The target is an antibiotic biosynthesis monooxygenase from Brumimicrobium, possibly one domain of it: MIRWVKLTLKEENVKDFIAHFDTVKEKINAFPGCRGMKMLSDKDSANVFFTYSEWDTEEDLENYRHSALFGEVWPTVKQWFLKPAEAFSSDVYFDGFSLK
The binder is a 94-residue minibinder, and it starts out as: SEKELLEELAKKILELMDYLLKKGKLSKINKRIYKKIKENPLSEEGIEAKKSFYNFLQGSADIGGEKYKLSPEKVQKVLEKYEEIDKKYPKVFQ

Here is the predicted structure of the unmutated complex.
């Protein structure tokens, strides 16, 4: 399953956000049941970022949401939010990447 | 005291989770947390369950578009009580 999160940050905190993400990114990427994660930057807005992560199950994602790692990451980054994060979960309907 | 604050936190968490349970919105993981806190609120297991739920609530309070709505005031009271304990007794949740 795929988890999308859109983060809109205060412009003055973009560098703080990136620096913090660089300290935790490998721990999140290696979390049990995580198949991998991308941090995406919006091409038009310098303060907008997306995380795109793939998980074995919804339960694995929820284990992350309850973890000590999440409890360290989220309170730190949320102080930099311009507006509430947006998130959704999806199943892959068609995977054209695997056909290349 | 530490015990009194931990019991107050357990009560606030269970009241919040009772609401979700009645709406059929308590996940498998959160049902296990509920049971641990209800049965053994001062045990090591009950304390770890409170810690896990605190981590979960921080995300739930800040994410727009959540399927179910929790009372922001009740969520904030749980967060504040947890943080009060953590400040006064920093080893409890370590």
């Amino acid at each position: 399953m795929i988890r999308w999160v859109k983060l809109t940050l205060k412009e003055e905190n973009v560098k703080d956000f990136i620096a913090h993400f660089d300290t935790v990114k490998e721990k999140i990427n290696a979390f049990p049941g995580c198949r991998g994660m991308k941090m995406l930057s919006d091409k038009d807005s310098a303060n907008v970022f997306f995380t795109y992560s793939e998980w074995d199950t919804e339960e694995d994602l929820e284990n992350y949401r309850h973890s000590a790692l999440f409890g360290e990451v989220w309170p730190t980054v949320k102080q930099w939010f311009l507006k509430p994060a947006e998130a959704f979960s999806s199943d892959v309907y068609f995977d054209g990447f695997s056909l290349k | 005291s530490e015990k009194e604050l931990l019991e107050e936190l357990a009560k606030k968490i269970l009241e919040l989770m009772d609401y979700l349970l009645k709406k059929g919105k308590l996940s498998k993981i959160n049902k296990r947390i509920y049971k641990k806190i209800k049965e053994n609120p001062l045990s090591e297991e009950g304390i770890e369950a409170k810690k896990s739920f605190y981590n979960f609530l921080q995300g739930s309070a800040d994410i727009g578009g959540e399927k179910y709505k929790l009372s922001p005031e009740k969520v904030q009271k749980v967060l504040e009580k947890y943080e009060e304990i953590d400040k006064k007794y920093p080893k409890v949740f370590q």

Everything here, the structures as well as the verdicts on binding, comes from computation; nobody has measured an affinity for any of these proteins.

The site on the target is mostly helical. One stretch offers E59, E62, N63, R65 and H66, acidic at one end and basic at the other. After S67, the chain continues through F70, G71, W74, P75 and K78, which adds a greasy, aromatic patch. A strand and loop around A85, E86 and A87 lie beside that patch. The starting binder meets this surface with its second and third helices. From helix 2 and the loop before it, S27 hydrogen-bonds to target E62, I29 rests against E59, E62, N63 and H66, N30 hydrogen-bonds to H66, and R32 forms a salt bridge with E59. From helix 3, N55 and F56 cover the region around R65 and H66, S60 hydrogen-bonds to R65, D62 engages W74 and K78, and I63 touches W74. This design is the first parent, and each mutant is compared with the best design so far.

The first mutant carries I to R at position 29 and I to V at position 63, and it is predicted to bind the target much more loosely. In the parent, I29 lies against E59, E62, N63 and H66. R29 keeps H66 and gains a hydrogen bond to N63, but loses contact with both glutamates, while V63 no longer holds I63's place against W74. A likely reason is lost hydrophobic contact, though the two swaps can't be separated. The parent stays.

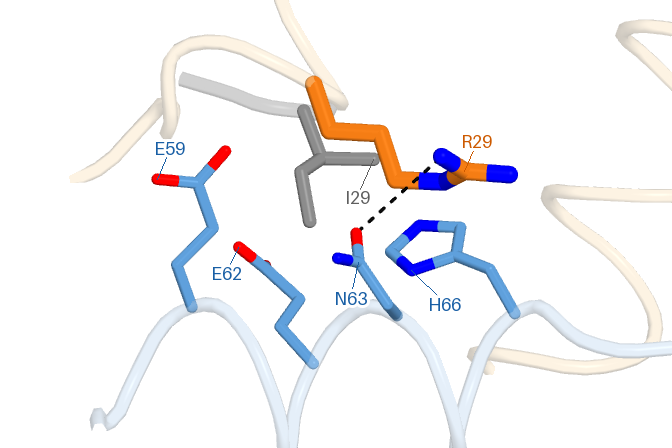
I to R at position 29, with the old side chain in gray, the new one in orange and target residues E59, E62, N63 and H66 in blue. These views use one predicted model apiece and draw its polar contacts as dashes; the text follows the consensus of the predictions, so the two can differ.

The next mutant combines I to F at position 29 with G to Y at position 59, and the outcome is a large predicted loss of binding to the target. Position 59 is in helix 3, where the parent's glycine only grazes target R65, F70 and W74. The model can't place either new aromatic side chain with any confidence, so the contacts don't explain the result. Both swaps add considerable bulk, which may be hard to fit here, but neither can be blamed alone. The parent is unchanged.

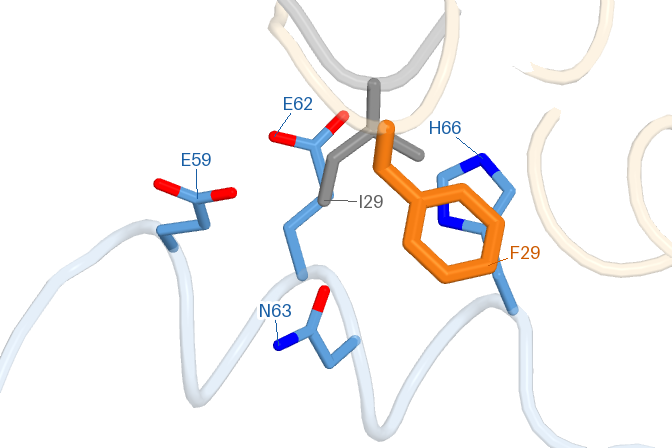
I to F at position 29, drawn with target residues E59, E62, N63 and H66.

Given S to R at position 60, also in helix 3, the model would expect binding that is much diminished. The parent's serine hydrogen-bonds to target R65. The new arginine puts a second positive charge close to that residue, and repulsion between the two is the probable cause. I63 picks up contact with A87, which evidently doesn't compensate. The parent carries on as before.

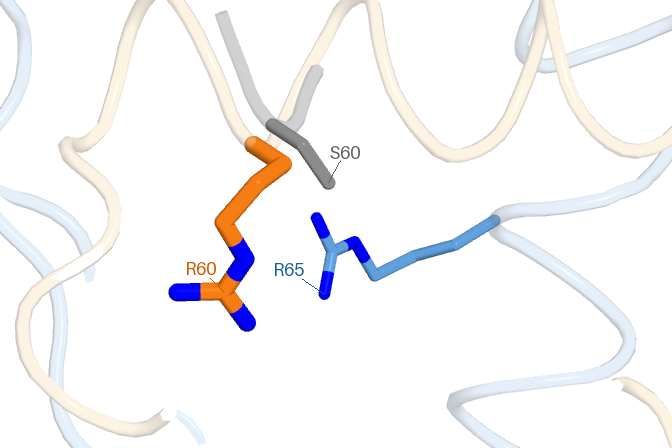
S to R at position 60, drawn with target residue R65.

With I to L at position 63, near the end of helix 3, the binder is predicted to hold the target more tightly. I63 touches only W74 in the parent, whereas L63 reaches R65 and F70 as well. The side chain is no larger and no less greasy, so the gain probably comes from a shape that covers more of this patch. This mutant becomes the parent.

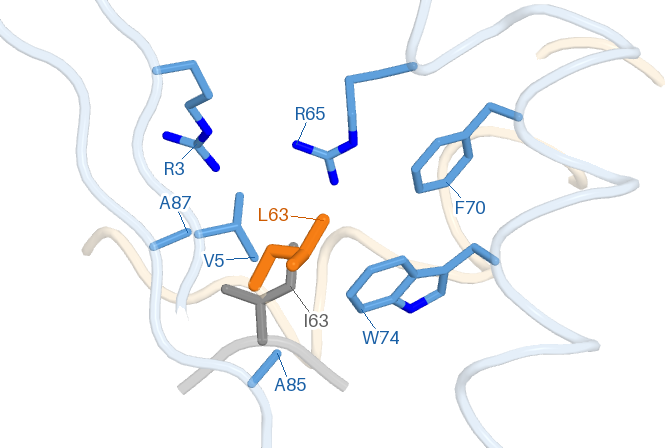
I to L at position 63, drawn with target residues R3, V5, R65, F70, W74, A85 and A87.

The outcome of L to F at the same position, 63, is a predicted loss of binding to the target. F63 still lies against R65 and W74 and now meets A85 and A87, but it gives up F70. Elsewhere D62 gains packing on W74, and R32 loses its salt bridge with E59. Perhaps the bulkier ring suits this spot less well than leucine, but the contacts alone don't settle it. L63 stays in the parent.

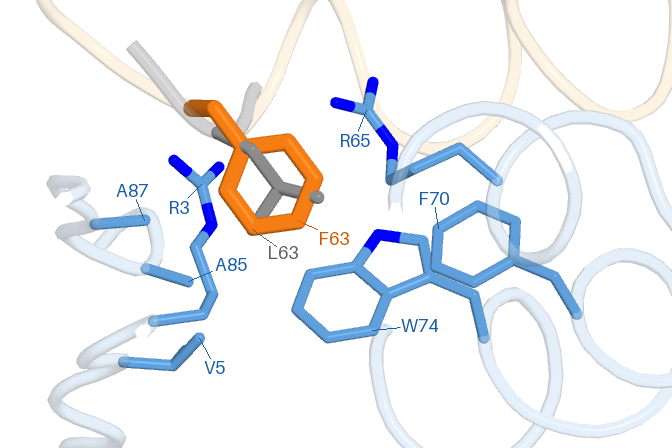
L to F at position 63, drawn with target residues R3, V5, R65, F70, W74, A85 and A87.

Given L to I at position 16, in helix 1, the model would expect binding that is essentially unaltered. Neither side chain makes a lasting contact with the target, and the two are alike in size and greasiness, which fits the flat result. D62 does gain packing on W74, with no visible benefit. The swap isn't carried forward.

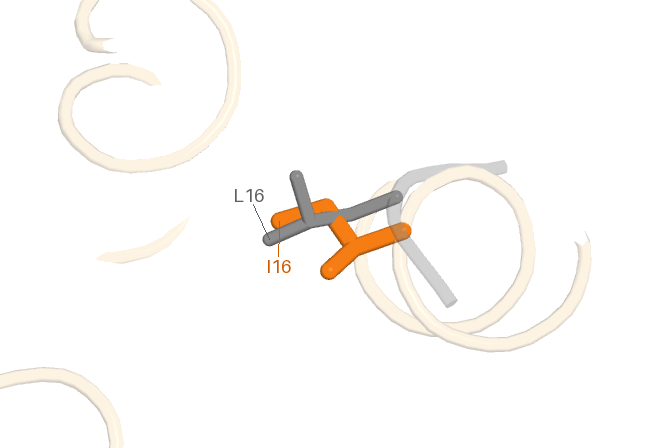
L to I at position 16, where no target residue is close enough to be drawn.

R to K at position 32 and F to W at position 56 come together in the next mutant, which is predicted to bind the target more loosely. R32 has a salt bridge with E59 in the parent; K32 makes no lasting contact. W56 keeps the backbone pairing with R65 and the packing on R65 and H66, and adds a hydrogen bond to E62. Around them, though, I29 lets go of E59 and E62, and I33 of H66. Weakened packing along helix 2 may be what costs the mutant, but which swap is responsible can't be told. The parent stays put.

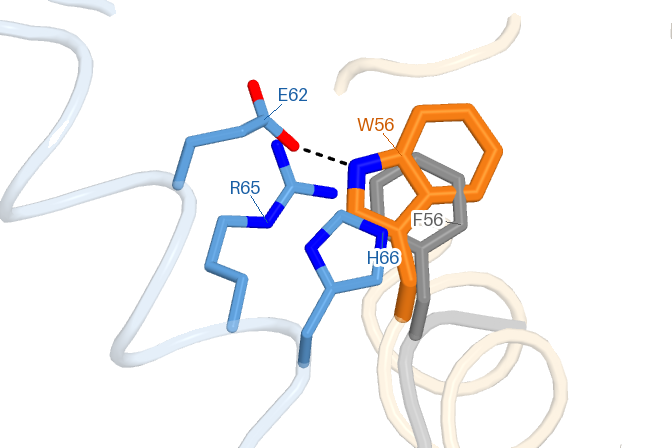
F to W at position 56, from the mutant that also carries R to K at position 32, drawn with target residues E62, R65 and H66.

The outcome of F to W at position 56 together with K to G at position 69 is a predicted gain in binding to the target. W56 keeps everything F56 had: the backbone pairing with R65 and the packing on R65 and H66. Position 69 is in a loop and touches the target neither before nor after. D62 gains packing on W74, while N55 loses packing on S67 and K67 its salt bridge with E58. Tryptophan's broader aromatic surface is a plausible help, but the glycine may matter too, since no mutant tests either swap alone. Both go into the new parent.

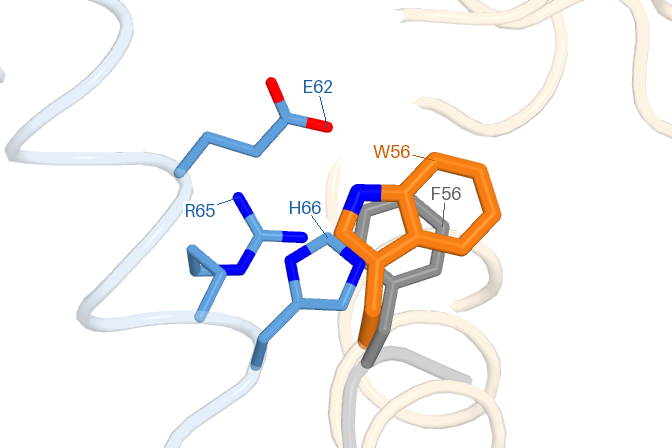
F to W at position 56, from the mutant that also carries K to G at position 69, drawn with target residues E62, R65 and H66.

N to Q at position 30, in helix 2, is predicted to make the binder hold the target more loosely. The hydrogen bond to H66 survives, and Q30 even packs against that residue. The losses are next door: S27 no longer hydrogen-bonds to E62, and I29 drops E59 and E62. Glutamine is longer than asparagine, and the extra length may disturb these neighbors. New contacts from W56 to E62 and from L63 to A85 don't make up for it. N30 remains in the parent.

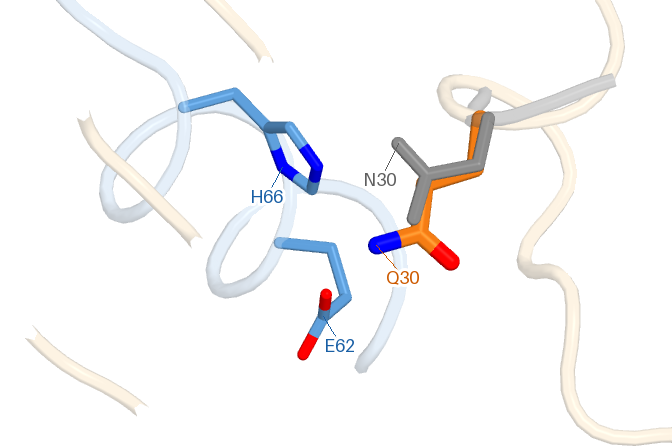
N to Q at position 30, drawn with target residues E62 and H66.

The outcome of R to K at position 32, this time by itself, is no real change in predicted binding to the target. The salt bridge to E59 disappears and K32 finds no lasting contact, yet the prediction barely moves. The bridge therefore seems to add little, at least in this background. The parent keeps its arginine.

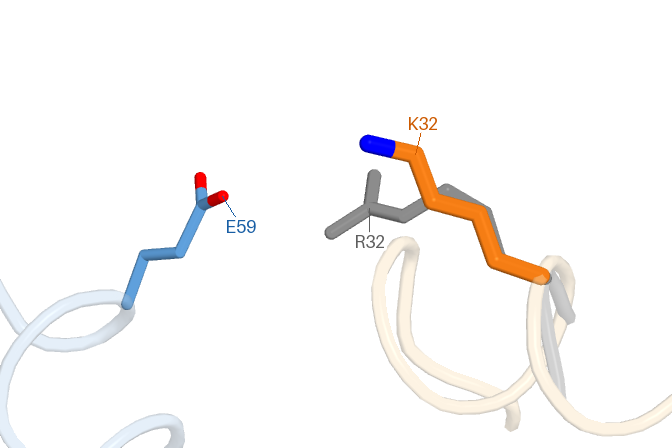
R to K at position 32, drawn with target residue E59.

Given I to L at position 29, the model would expect binding that is diminished. L29 still packs on E62, N63 and H66 but loses E59. The two side chains are equally greasy and about equal in size, so the difference probably lies in shape: isoleucine seems to fill this spot better. I29 stays in the parent.

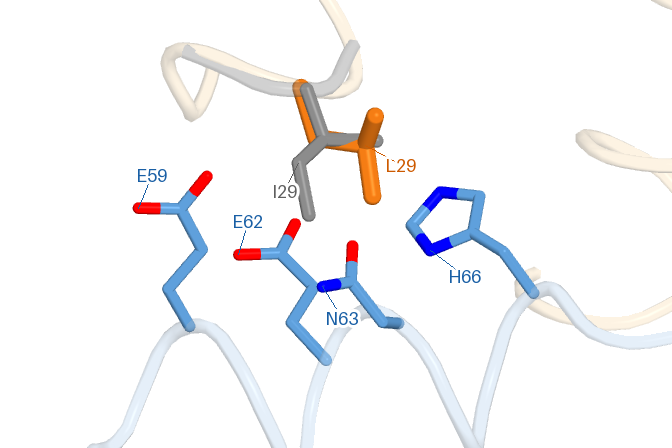
I to L at position 29, drawn with target residues E59, E62, N63 and H66.

With G to S at position 59, the binder is predicted to hold the target more tightly. In the parent, G59 offers R65 a hydrogen bond from its backbone. S59 also hydrogen-bonds to R65, and it packs on F70 and W74. Next to it, L63 now reaches A85, E86 and A87, while N55 loses a hydrogen bond to the backbone of H66 and Q58 its packing on P75. A small side chain probably helps by filling space that glycine leaves empty. This mutant is the new parent.

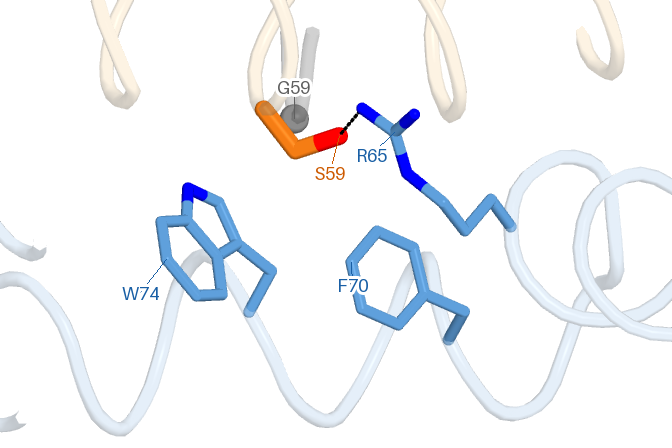
G to S at position 59, drawn with target residues R65, F70 and W74.

The outcome of N to Q at position 55, in the middle of helix 3, is a large predicted loss of binding to the target. N55 packs on H66 and G71 and hydrogen-bonds to the backbone of S67. Q55 looks busier, with hydrogen bonds to the backbone of R65, H66 and S67 and packing on F70 and G71, but it no longer packs on H66. On helix 2, I29 loses E59 and N63, and S27 trades its hydrogen bond with E62 for mere packing. The longer side chain may upset the fit around it, though the contacts don't fully account for so large a drop. The parent holds.

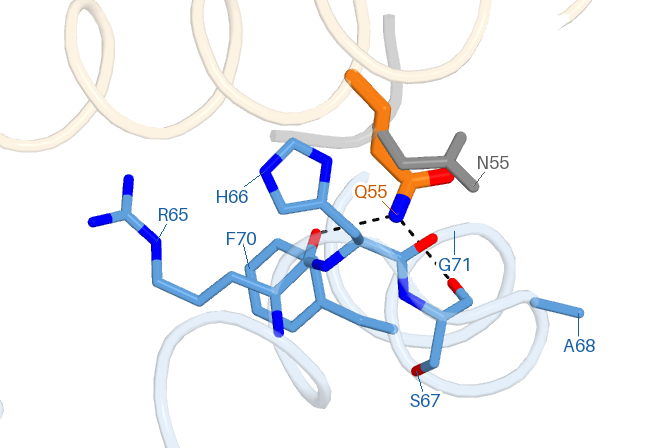
N to Q at position 55, drawn with target residues R65, H66, S67, A68, F70 and G71.

Given K to S at position 22, in helix 1, the model would expect binding that is about the same. Neither the lysine nor the serine has a lasting contact with the target, so losing a charge here probably matters little to the interface. The swap isn't kept.

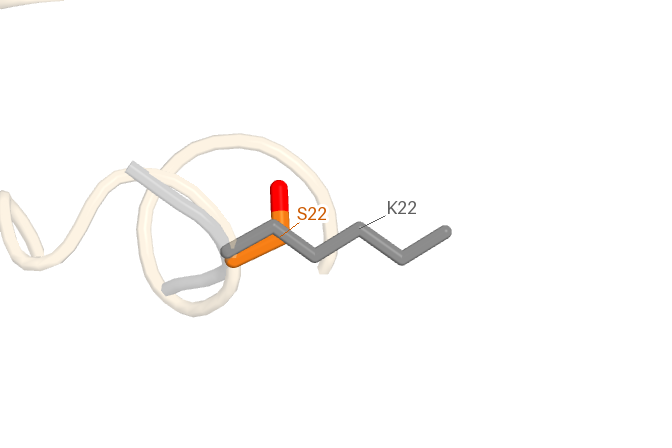
K to S at position 22, where no target residue is close enough to be drawn.

Y to L at position 19, also in helix 1, is predicted to make the binder hold the target much more loosely. Again neither side chain touches the target, and no contact elsewhere is seen to change, so the interface offers no explanation. Y19 may instead support the binder's own fold, but that is a guess. The parent keeps its tyrosine.

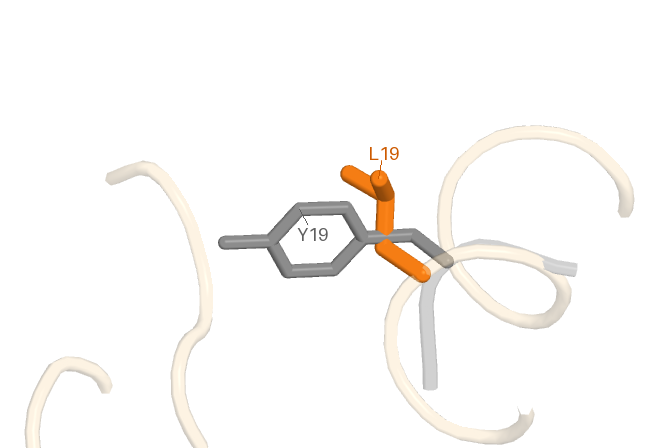
Y to L at position 19, where no target residue is close enough to be drawn.

The outcome of S to D at position 60 is a large predicted loss of binding to the target. An acid facing R65 sounds attractive on charge alone, yet D60 hardly meets the arginine, and the hydrogen bond that S60 makes is gone. W56 also loses both its backbone pairing with R65 and its packing there, and I29 loses E59 while K28 gains it. The likeliest reading is that this spot depends on serine's small, neutral hydrogen-bonding group. The parent stands.

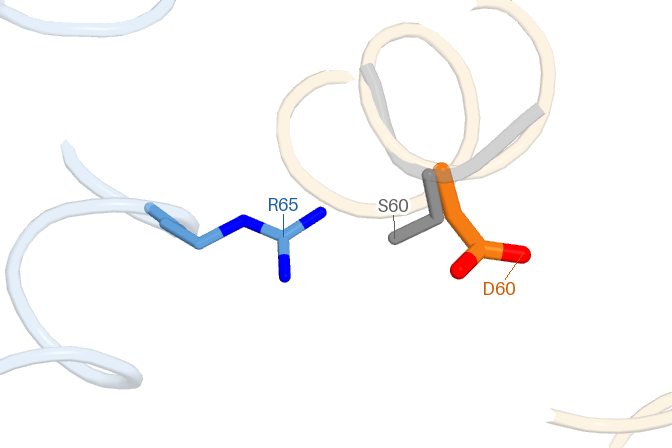
S to D at position 60, drawn with target residue R65.

The best design overall is therefore the mutant that added S59, which also carries L63, W56 and G69, and it is predicted to bind far better than the starting binder: SEKELLEELAKKILELMDYLLKKGKLSKINKRIYKKIKENPLSEEGIEAKKSFYNWLQSSADLGGEKYGLSPEKVQKVLEKYEEIDKKYPKVFQ

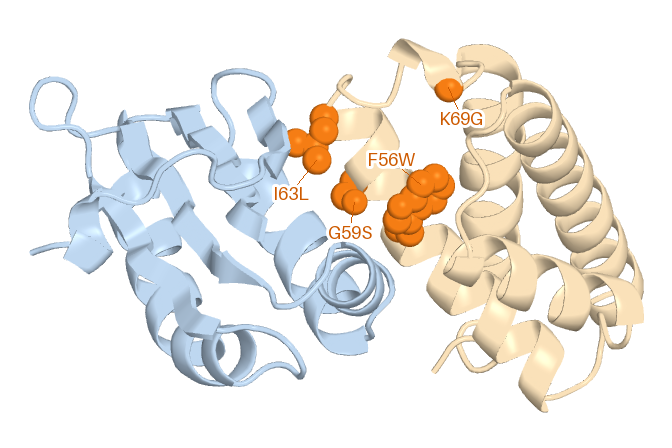
The whole final complex, with the target in pale blue, the binder in pale orange and the side chains that differ from the start as orange spheres.

Taken together, the predictions favor a binder that lays two helices on this target and fits each side chain closely. On helix 2, position 29 wants isoleucine against E59, E62, N63 and H66. Leucine is predicted to be weaker there, and arginine and phenylalanine appear only in mutants that fare badly with a second swap on board. Position 30 wants asparagine, short enough to hydrogen-bond to H66 without unsettling S27 and I29. Position 32 is more forgiving: arginine can pair with E59, but lysine alone does about as well without that bridge.

Helix 3 carries the more demanding half. Position 55 favors asparagine over the longer glutamine. Position 56 wants a large aromatic residue over R65 and H66; tryptophan looks promising, though its gain came along with glycine at 69, and it also appears in a weaker mutant alongside lysine at 32. Position 59 suits a small polar residue: serine beats glycine, while tyrosine was tried only in a failing pair. Position 60 wants a small, neutral partner for R65, since both a positive and a negative replacement are predicted to cost a great deal. D62, never varied, pairs with K78 and hydrogen-bonds to W74, and is sensibly kept. Position 63 wants leucine on the greasy patch around W74, ahead of isoleucine and phenylalanine.

What to avoid, then, is extra length or bulk where the fit is already close, and charge beside R65. More contacts don't guarantee a better prediction, as glutamine at 55 shows. Nor is a residue free to change just because it sits away from the target: positions 16 and 22 tolerate their swaps, but Y19 is best left alone.